User: How does a helical binder grip a site made of loops, where small polar side chains and exposed backbone lie among a few hydrophobic groups? The target is the head-tail adaptor of bacteriophage SPP1, from an uncultured Caudovirales phage, and the binder is a 91-residue minibinder.

Target: MAVSQSATITAANTFTTPIQIIGWYNVSISRPSGVVGTLGGTTATVQRSFDNGVTWLDLKQWIVTAEEYGFEPEGSLIRVGVKTAQYVLSVNVRIGHEGGMTK

Starting binder: SIEQFRANVENFHAKLKTNEERAAHLVDLYVGLPEQGAPDSKFAVAASVAAEFLKTAKLKPEERKAVKDVLRAIANRGDGEDARIAREALQ

Modelled complex:
């Protein structure tokens, strides 16, 4: 079973394959070039779904590189990527389980 | 599409709170476009946004220099539409 999902986002409206998260998770947002700081005008977004991927709700967004974690107490599908109106430069994104076992 | 890219750049530029951030954004955009092998049309968007910013905003000397440096760099890319826009803005 996959414990993380990652992608290099090279187009608008592009997200990682969804992953079921219960408990702690880690989010990584970086530039392919390795530049730290700005995402060059791109906004990265973590989304959750309560209806098995039919609809997605924005959970958190970044306009800078980041290594952060979050917590999903009841569980949901999670993905990370870039929304249509917010893609300018490519970004690398990753979301994965943190400190616990997947179901 | 290039139309979506232009809209995304312009919207982000407009949402920034200060001209310092706007100038820095244009520098980062210019530096980032080669990383992706961007076509001349994206450099033309960058030149166009930089040119309008230079023309319409009240910029501190360091901000003006940063925007002009982006335009000079694009102007030196060649003889395409991106360079033409940049040269015109610097006149």
């Amino acid at each position: 079973m996959a414990v993380s999902q990652s992608a290099t986002i090279t187009a608008a409206n592009t997200f990682t394959t969804p992953i079921q998260i219960i408990g702690w998770y880690n989010v990584s947002i970086s530039r392919p070039s390795g530049v730290v700081g700005t995402l060059g005008g791109t906004t990265a977004t973590v989304q959750r779904s309560f209806d098995n991927g039919v609809t997605w709700l924005d959970l958190k967004q970044w306009i800078v590189t980041a290594e952060e974690y979050g917590f999903e107490p009841e569980g949901s599908l999670i993905r990370v990527g870039v929304k249509t109106a917010q893609y300018v430069l490519s970004v690398n994104v990753r979301i994965g389980h943190e400190g616990g076992m997947t179901k | 599409s290039i139309e979506q890219f232009r809209a995304n750049v312009e919207n982000f530029h407009a949402k920034l709170k200060t001209n310092e951030e706007r100038a820095a954004h244009l520098v980062d955009l210019y530096v980032g476009l080669p990383e992706q092998g961007a076509p001349d049309s994206k450099f033309a968007v960058a030149a166009s946004v930089a040119a309008e910013f230079l023309k319409t905003a009240k910029l501190k000397p360091e901000e003006r220099k940063a925007v002009k440096d982006v335009l000079r760099a694009i102007a030196n890319r060649g003889d395409g539409e991106d360079a033409r826009i940049a040269r015109e803005a610097l006149q």

Advisor: Such a site generally calls for both nonpolar contact and well-placed hydrogen bonds, which here come from the binder's first two helices. All structures and binding effects discussed are computed, not measured. Each variant is compared with the baseline, the best design so far.

User: Take Q4N, F5I and L29T. In helix 1, Gln4 rests against target Thr84 and Phe5 against target Val88, while Leu29 in helix 2 grazes target Val88 and Leu89. Is this variant worth pursuing?

Advisor: No, it is predicted to bind far worse, with no reliable placement on the target. Shrinking Phe5 and Leu29 may uncover the hydrophobic Val88 and Leu89, but the edits cannot be separated.

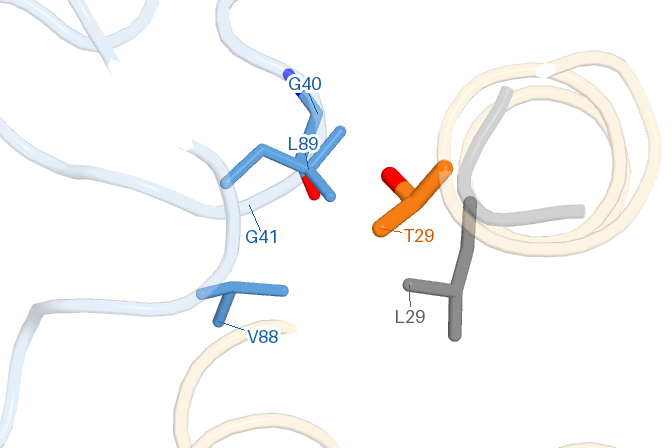
L29T laid onto the earlier pose near target Val88 and Leu89, with the old side chain gray, the new one orange and target residues blue. Dashes in these pictures mark polar contacts in a single prediction; the discussion ignores those that don't recur across predictions.

User: Phe12 lies against target Gly41 and Ile63, and the binder's Val31 has no lasting contact. Do F12H and V31E enhance binding?

Advisor: Yes, predicted binding improves, and this becomes the baseline. His12 keeps only the Gly41 contact, and Glu31 stays off the target. Elsewhere, the binder's His25 and Gln36 gain hydrogen bonds to the backbone of target Gly40 and Val88, respectively. These may outweigh losses that include the salt bridge from binder Glu35 to target Arg31.

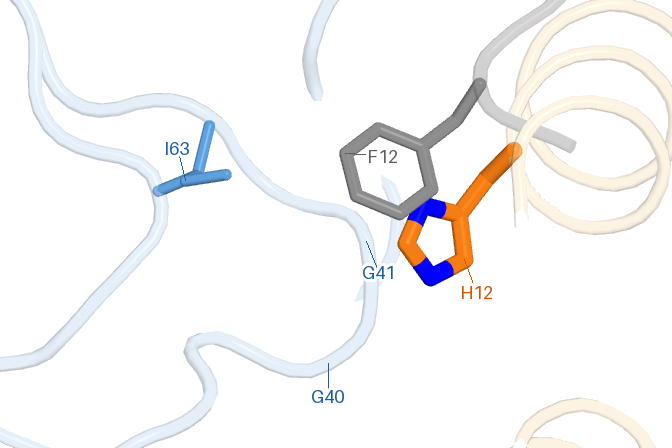
F12H beside target Gly40, Gly41 and Ile63.

User: Where do Q4M and H12A land relative to that baseline? Gln4 touches target Thr84, and His12 target Gly41.

Advisor: Above it in the predictions, so both carry forward. Met4 lies against target Ala85, while Ala12 only brushes Gly40 and Gly41. Binder Asn8 shifts its backbone hydrogen bonding from target Thr84 and Tyr87 to Ala85, and binder Asp28 gains a bond to target Ser33. Nonpolar methionine may suit Ala85, though either edit could be responsible.

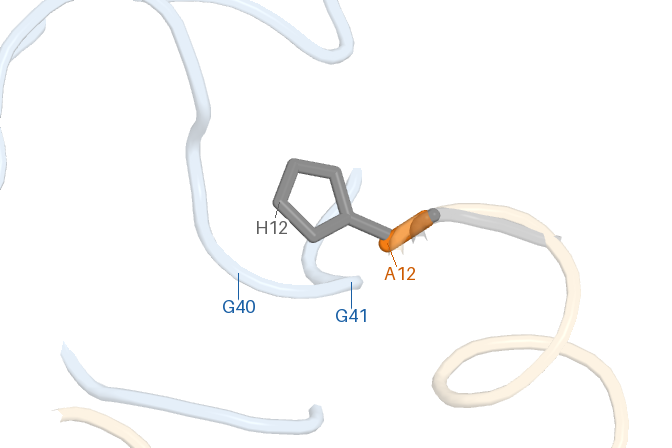
H12A near target Gly40 and Gly41, with the old binder laid onto the new pose.

User: Are F5L and D28E likely to hurt? Phe5 covers target Val88. Asp28, in helix 2, forms a salt bridge with target Arg31, bonds to Ser33 and touches Val35.

Advisor: Yes, predicted binding falls sharply, and the model finds no convincing complex. Both edits look conservative, but leucine lacks the flat ring, and glutamate carries its charge farther out. Either could spoil the fit.

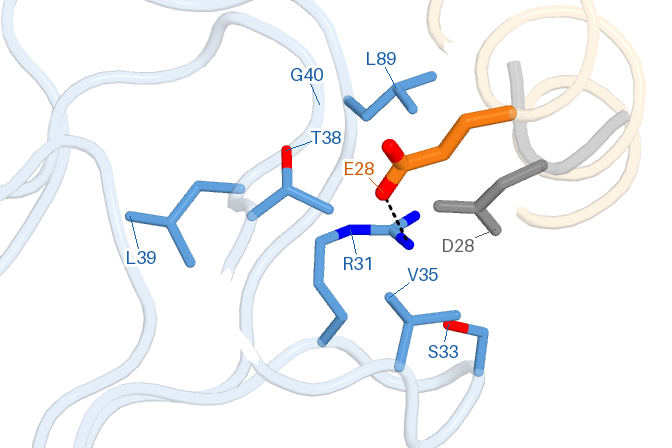
D28E near target Arg31, Ser33 and Val35.

User: Met4 touches target Ala85, and His25 in helix 2 sits against target Gly40, bonding to its backbone. How do M4V and H25F affect the favorability of binding?

Advisor: It is predicted to stay about the same, so the baseline stands. Val4 still reaches Ala85, and Phe25 rests on Gly40 without the hydrogen bond. That bond appears dispensable, perhaps because a ring can lie flat against glycine.

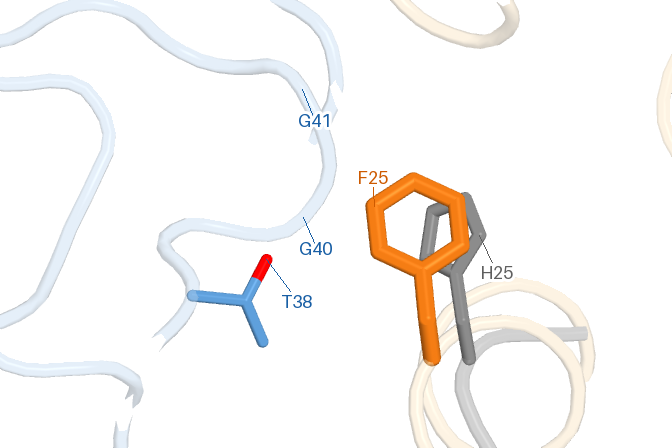
H25F beside target Thr38, Gly40 and Gly41.

User: With F5L, H25L and G32P, does the binder hold on as well? Phe5 meets target Val88, His25 bonds to target Gly40, and the binder's Gly32 skims target Leu89.

Advisor: No, its predicted hold is much weaker, with no dependable binding position. Proline lacks the backbone NH that a helix needs and may distort helix 2, but the Phe5 ring is also missing again.

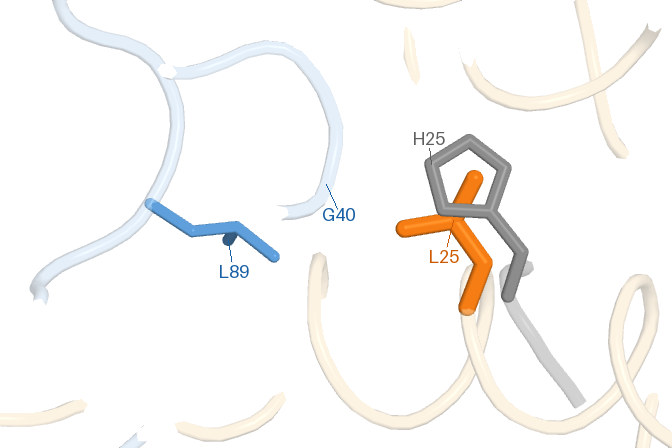
H25L near target Gly40 and Leu89.

User: Is M4Q with H13F worth pursuing? Met4 contacts target Ala85, while His13 in helix 1 makes no consistent contact.

Advisor: No, modelled binding is far worse. Gln4 scarcely reaches Ala85, Phe13 stays clear of the target, and binder His25 loses its bond to target Gly40. A nonpolar residue may serve better at position 4, but these small contact changes do not explain so large a drop.

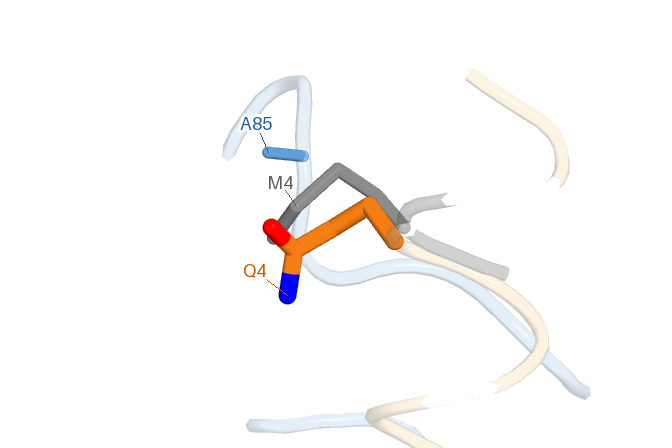
M4Q beside target Ala85.

User: Ala12 brushes target Gly40 and Gly41, and Asp28 engages target Arg31, Ser33 and Val35. Do A12L and D28T enhance binding?

Advisor: No, they greatly reduce predicted binding and leave the placement uncertain. Threonine cannot form the salt bridge and is a poor helix former, although branched Leu12 might also fit badly against the glycines.

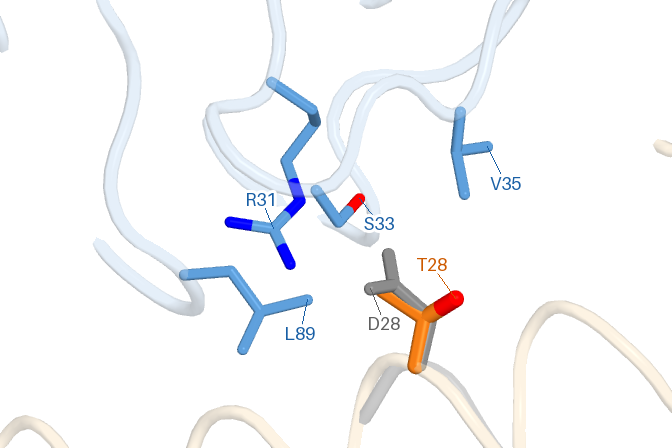
D28T laid onto the earlier pose near target Arg31, Ser33 and Val35.

User: Where do F5L, N8K and L29A land? Phe5 and Asn8, both in helix 1, touch target Val88, Asn8 also bonds to the backbone of target Ala85, and Leu29 lies against target Leu89.

Advisor: Far below the baseline in the predictions, with no trustworthy complex. Lysine cannot reproduce asparagine's short amide, and the other edits trim hydrophobic cover, so several losses may add up.

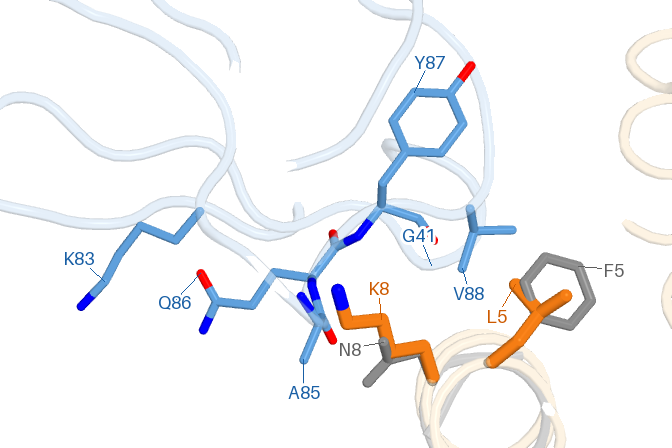
N8K and F5L laid onto the earlier pose near target Ala85, Tyr87 and Val88.

User: Are A12F, H13F and H25Q likely to hurt? Ala12 grazes target Gly40 and Gly41, His13 has no regular partner, and His25 bonds to target Gly40.

Advisor: No, they are predicted to help, and all enter the baseline. Phe12 lies against both glycines, Phe13 remains off the target, and Gln25 lightly touches target Thr38 and Gly40. The binder's Met4 gains contact with target Thr84, and its Asn8 returns to that residue's backbone. The ring over the glycines may contribute, but no edit is isolated. H13F also appeared in a much poorer variant, so its own effect is unclear.

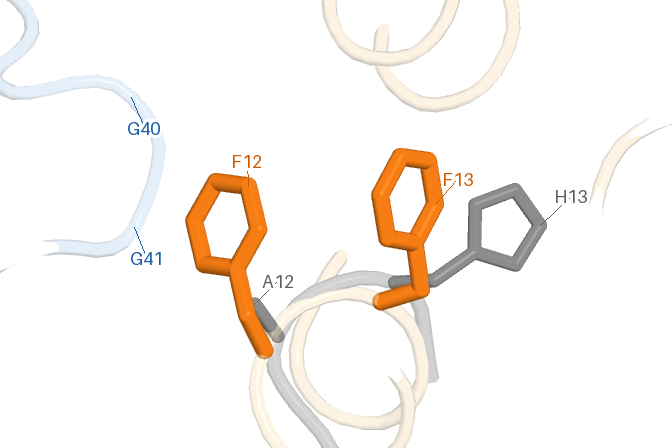
A12F and H13F near target Gly40 and Gly41, with the old binder laid onto the new pose.

User: How do F12S, D28Y and E35W affect the favorability of binding? Phe12 covers the target's glycines, and Asp28 pairs with target Arg31. Glu35, in helix 2, rests on target Pro32 and Ser33 and bonds to the Ser33 backbone.

Advisor: It is essentially unchanged in the predictions, so the baseline stays. Ser12 still touches Gly41, and Trp35 hardly meets Ser33. Tyr28 spreads across target Arg31, Thr38, Leu39, Gly40 and Leu89. That broad contact may make up for the lost salt bridge and the other losses.

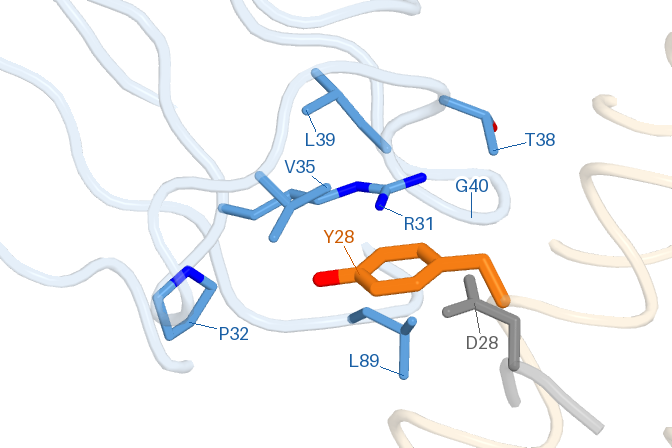
D28Y among target Arg31, Thr38, Leu39, Gly40 and Leu89.

User: Does the binder hold on as well with F5L and E35A? Phe5 contacts target Val88, and Glu35 target Pro32 and Ser33.

Advisor: No, it is expected to bind far less well, and its position becomes unreliable. Alanine's methyl group cannot make the Ser33 bond, but F5L recurs in poor variants and could account for the drop itself.

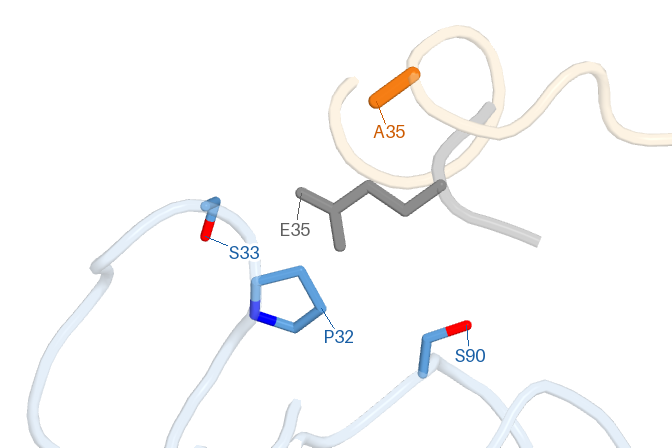
E35A laid onto the earlier pose near target Pro32, Ser33 and Ser90.

User: The binder's Leu29 and Leu33, both in helix 2, press against target Leu89, and Glu35 bonds to target Ser33. Is the L29V, L33R and E35D variant worth pursuing?

Advisor: No, predicted binding is much worse, without a credible arrangement on the target. A shorter side chain and a charged one probably disrupt the hydrophobic cluster around Leu89, and aspartate may fall short of Ser33.

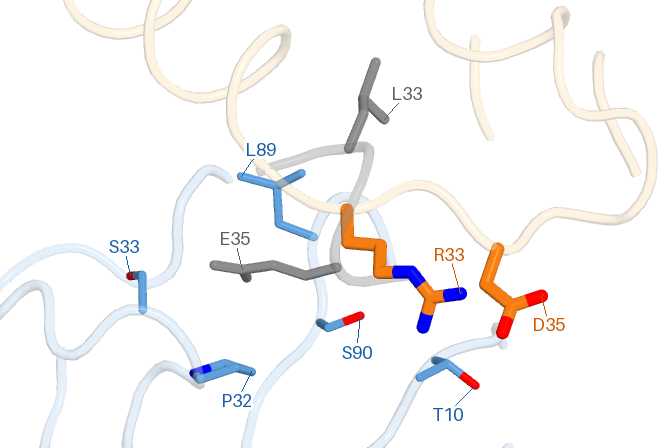
E35D and L33R laid onto the earlier pose near target Pro32, Ser33 and Leu89.

User: Do F5N and E35V enhance binding? Phe5 sits on target Val88, and Glu35 on target Pro32 and Ser33.

Advisor: No, computed binding drops steeply, and no well-defined complex emerges. Polar asparagine is a poor partner for valine, and the binder's Val35 has no side-chain hydrogen bond to offer. Both may matter.

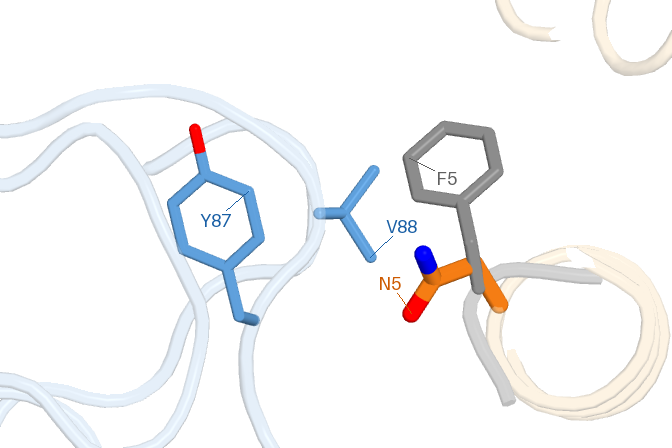
F5N laid onto the earlier pose near target Tyr87 and Val88.

User: Asn8 bonds to the backbone of target Thr84 and Tyr87 and touches Ala85, while Glu35 bonds to target Ser33. Where do N8I and E35R land?

Advisor: Far below the baseline, by prediction, with the placement in doubt. Isoleucine would leave those backbone groups without their partner, and the new arginine might be repelled by target Arg31.

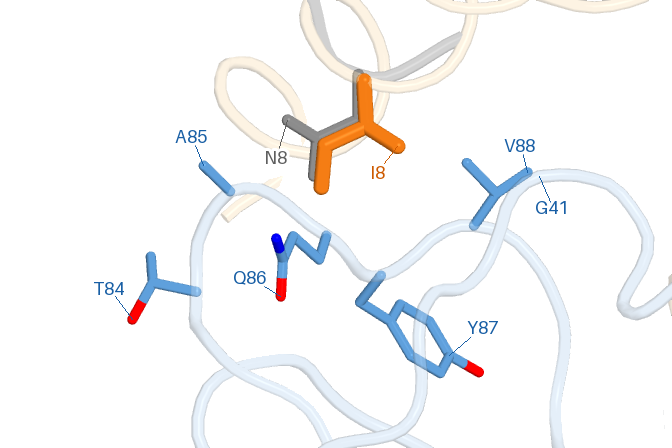
N8I laid onto the earlier pose near target Thr84, Ala85 and Tyr87.

User: Are M4Y, N8Q and D28Q likely to hurt? Met4 touches target Thr84, Asn8 bonds to that same loop, and Asp28 pairs with target Arg31.

Advisor: Yes, the predicted loss is large, and the model cannot place the binder with confidence. Gln8 keeps the amide but may overshoot the backbone, Gln28 lacks the charge, and Tyr4 adds bulk.

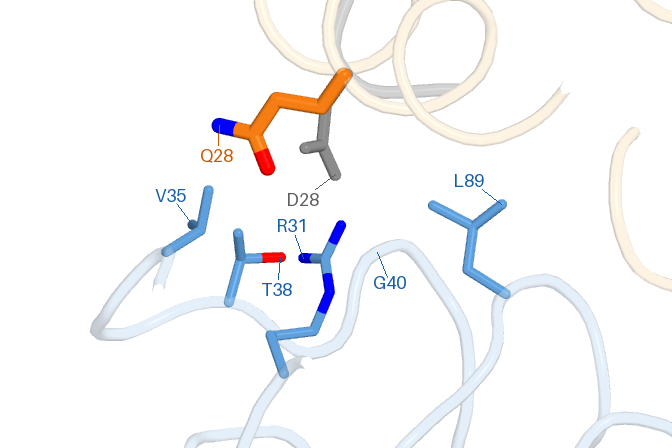
D28Q laid onto the earlier pose near target Arg31, Val35 and Thr38.

User: Which design is best overall?

Advisor: The baseline reached with A12F, H13F and H25Q. It differs from the start by Q4M, H13F, H25Q and V31E, with position 12 back at phenylalanine. It is predicted to bind far better than the start, with a confidently modelled interface.

Final binder: SIEMFRANVENFFAKLKTNEERAAQLVDLYEGLPEQGAPDSKFAVAASVAAEFLKTAKLKPEERKAVKDVLRAIANRGDGEDARIAREALQ

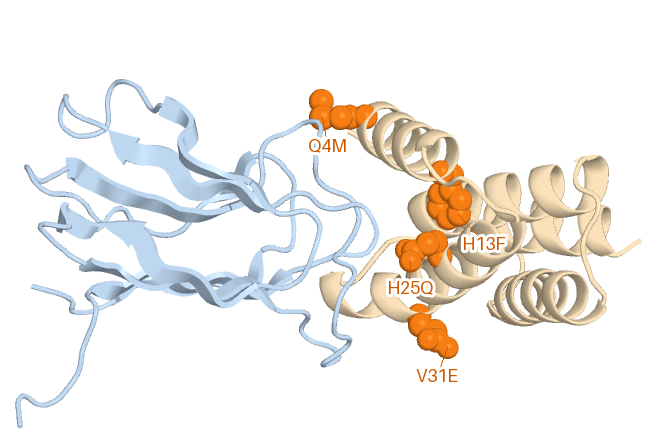
The final complex, with the target pale blue, the binder pale orange and side chains that differ from the start as orange spheres.

User: What does this target want from a binder?

Advisor: The predictions favor hydrophobic cover for target Val88 and Leu89, supplied by the binder's Phe5, Val9, Leu29 and Leu33. Around it, they favor polar groups that reach loop backbone: binder Asn8 to target Thr84 and Tyr87, Glu35 to Ser33, and Gln36 to Val88. Facing target Arg31, binder position 28 does well with aspartate, or with a broad tyrosine in one combination that also tolerates Trp35. Methionine or valine suits position 4, while positions 12 and 25, by the target's glycines, accept varied side chains.

The predictions argue against replacing Phe5 or Asn8, shrinking Leu29, or putting proline or a charge beside target Leu89. Even similar side chains appear in much poorer variants. Every variant combines edits, so these preferences are inferred from patterns across them.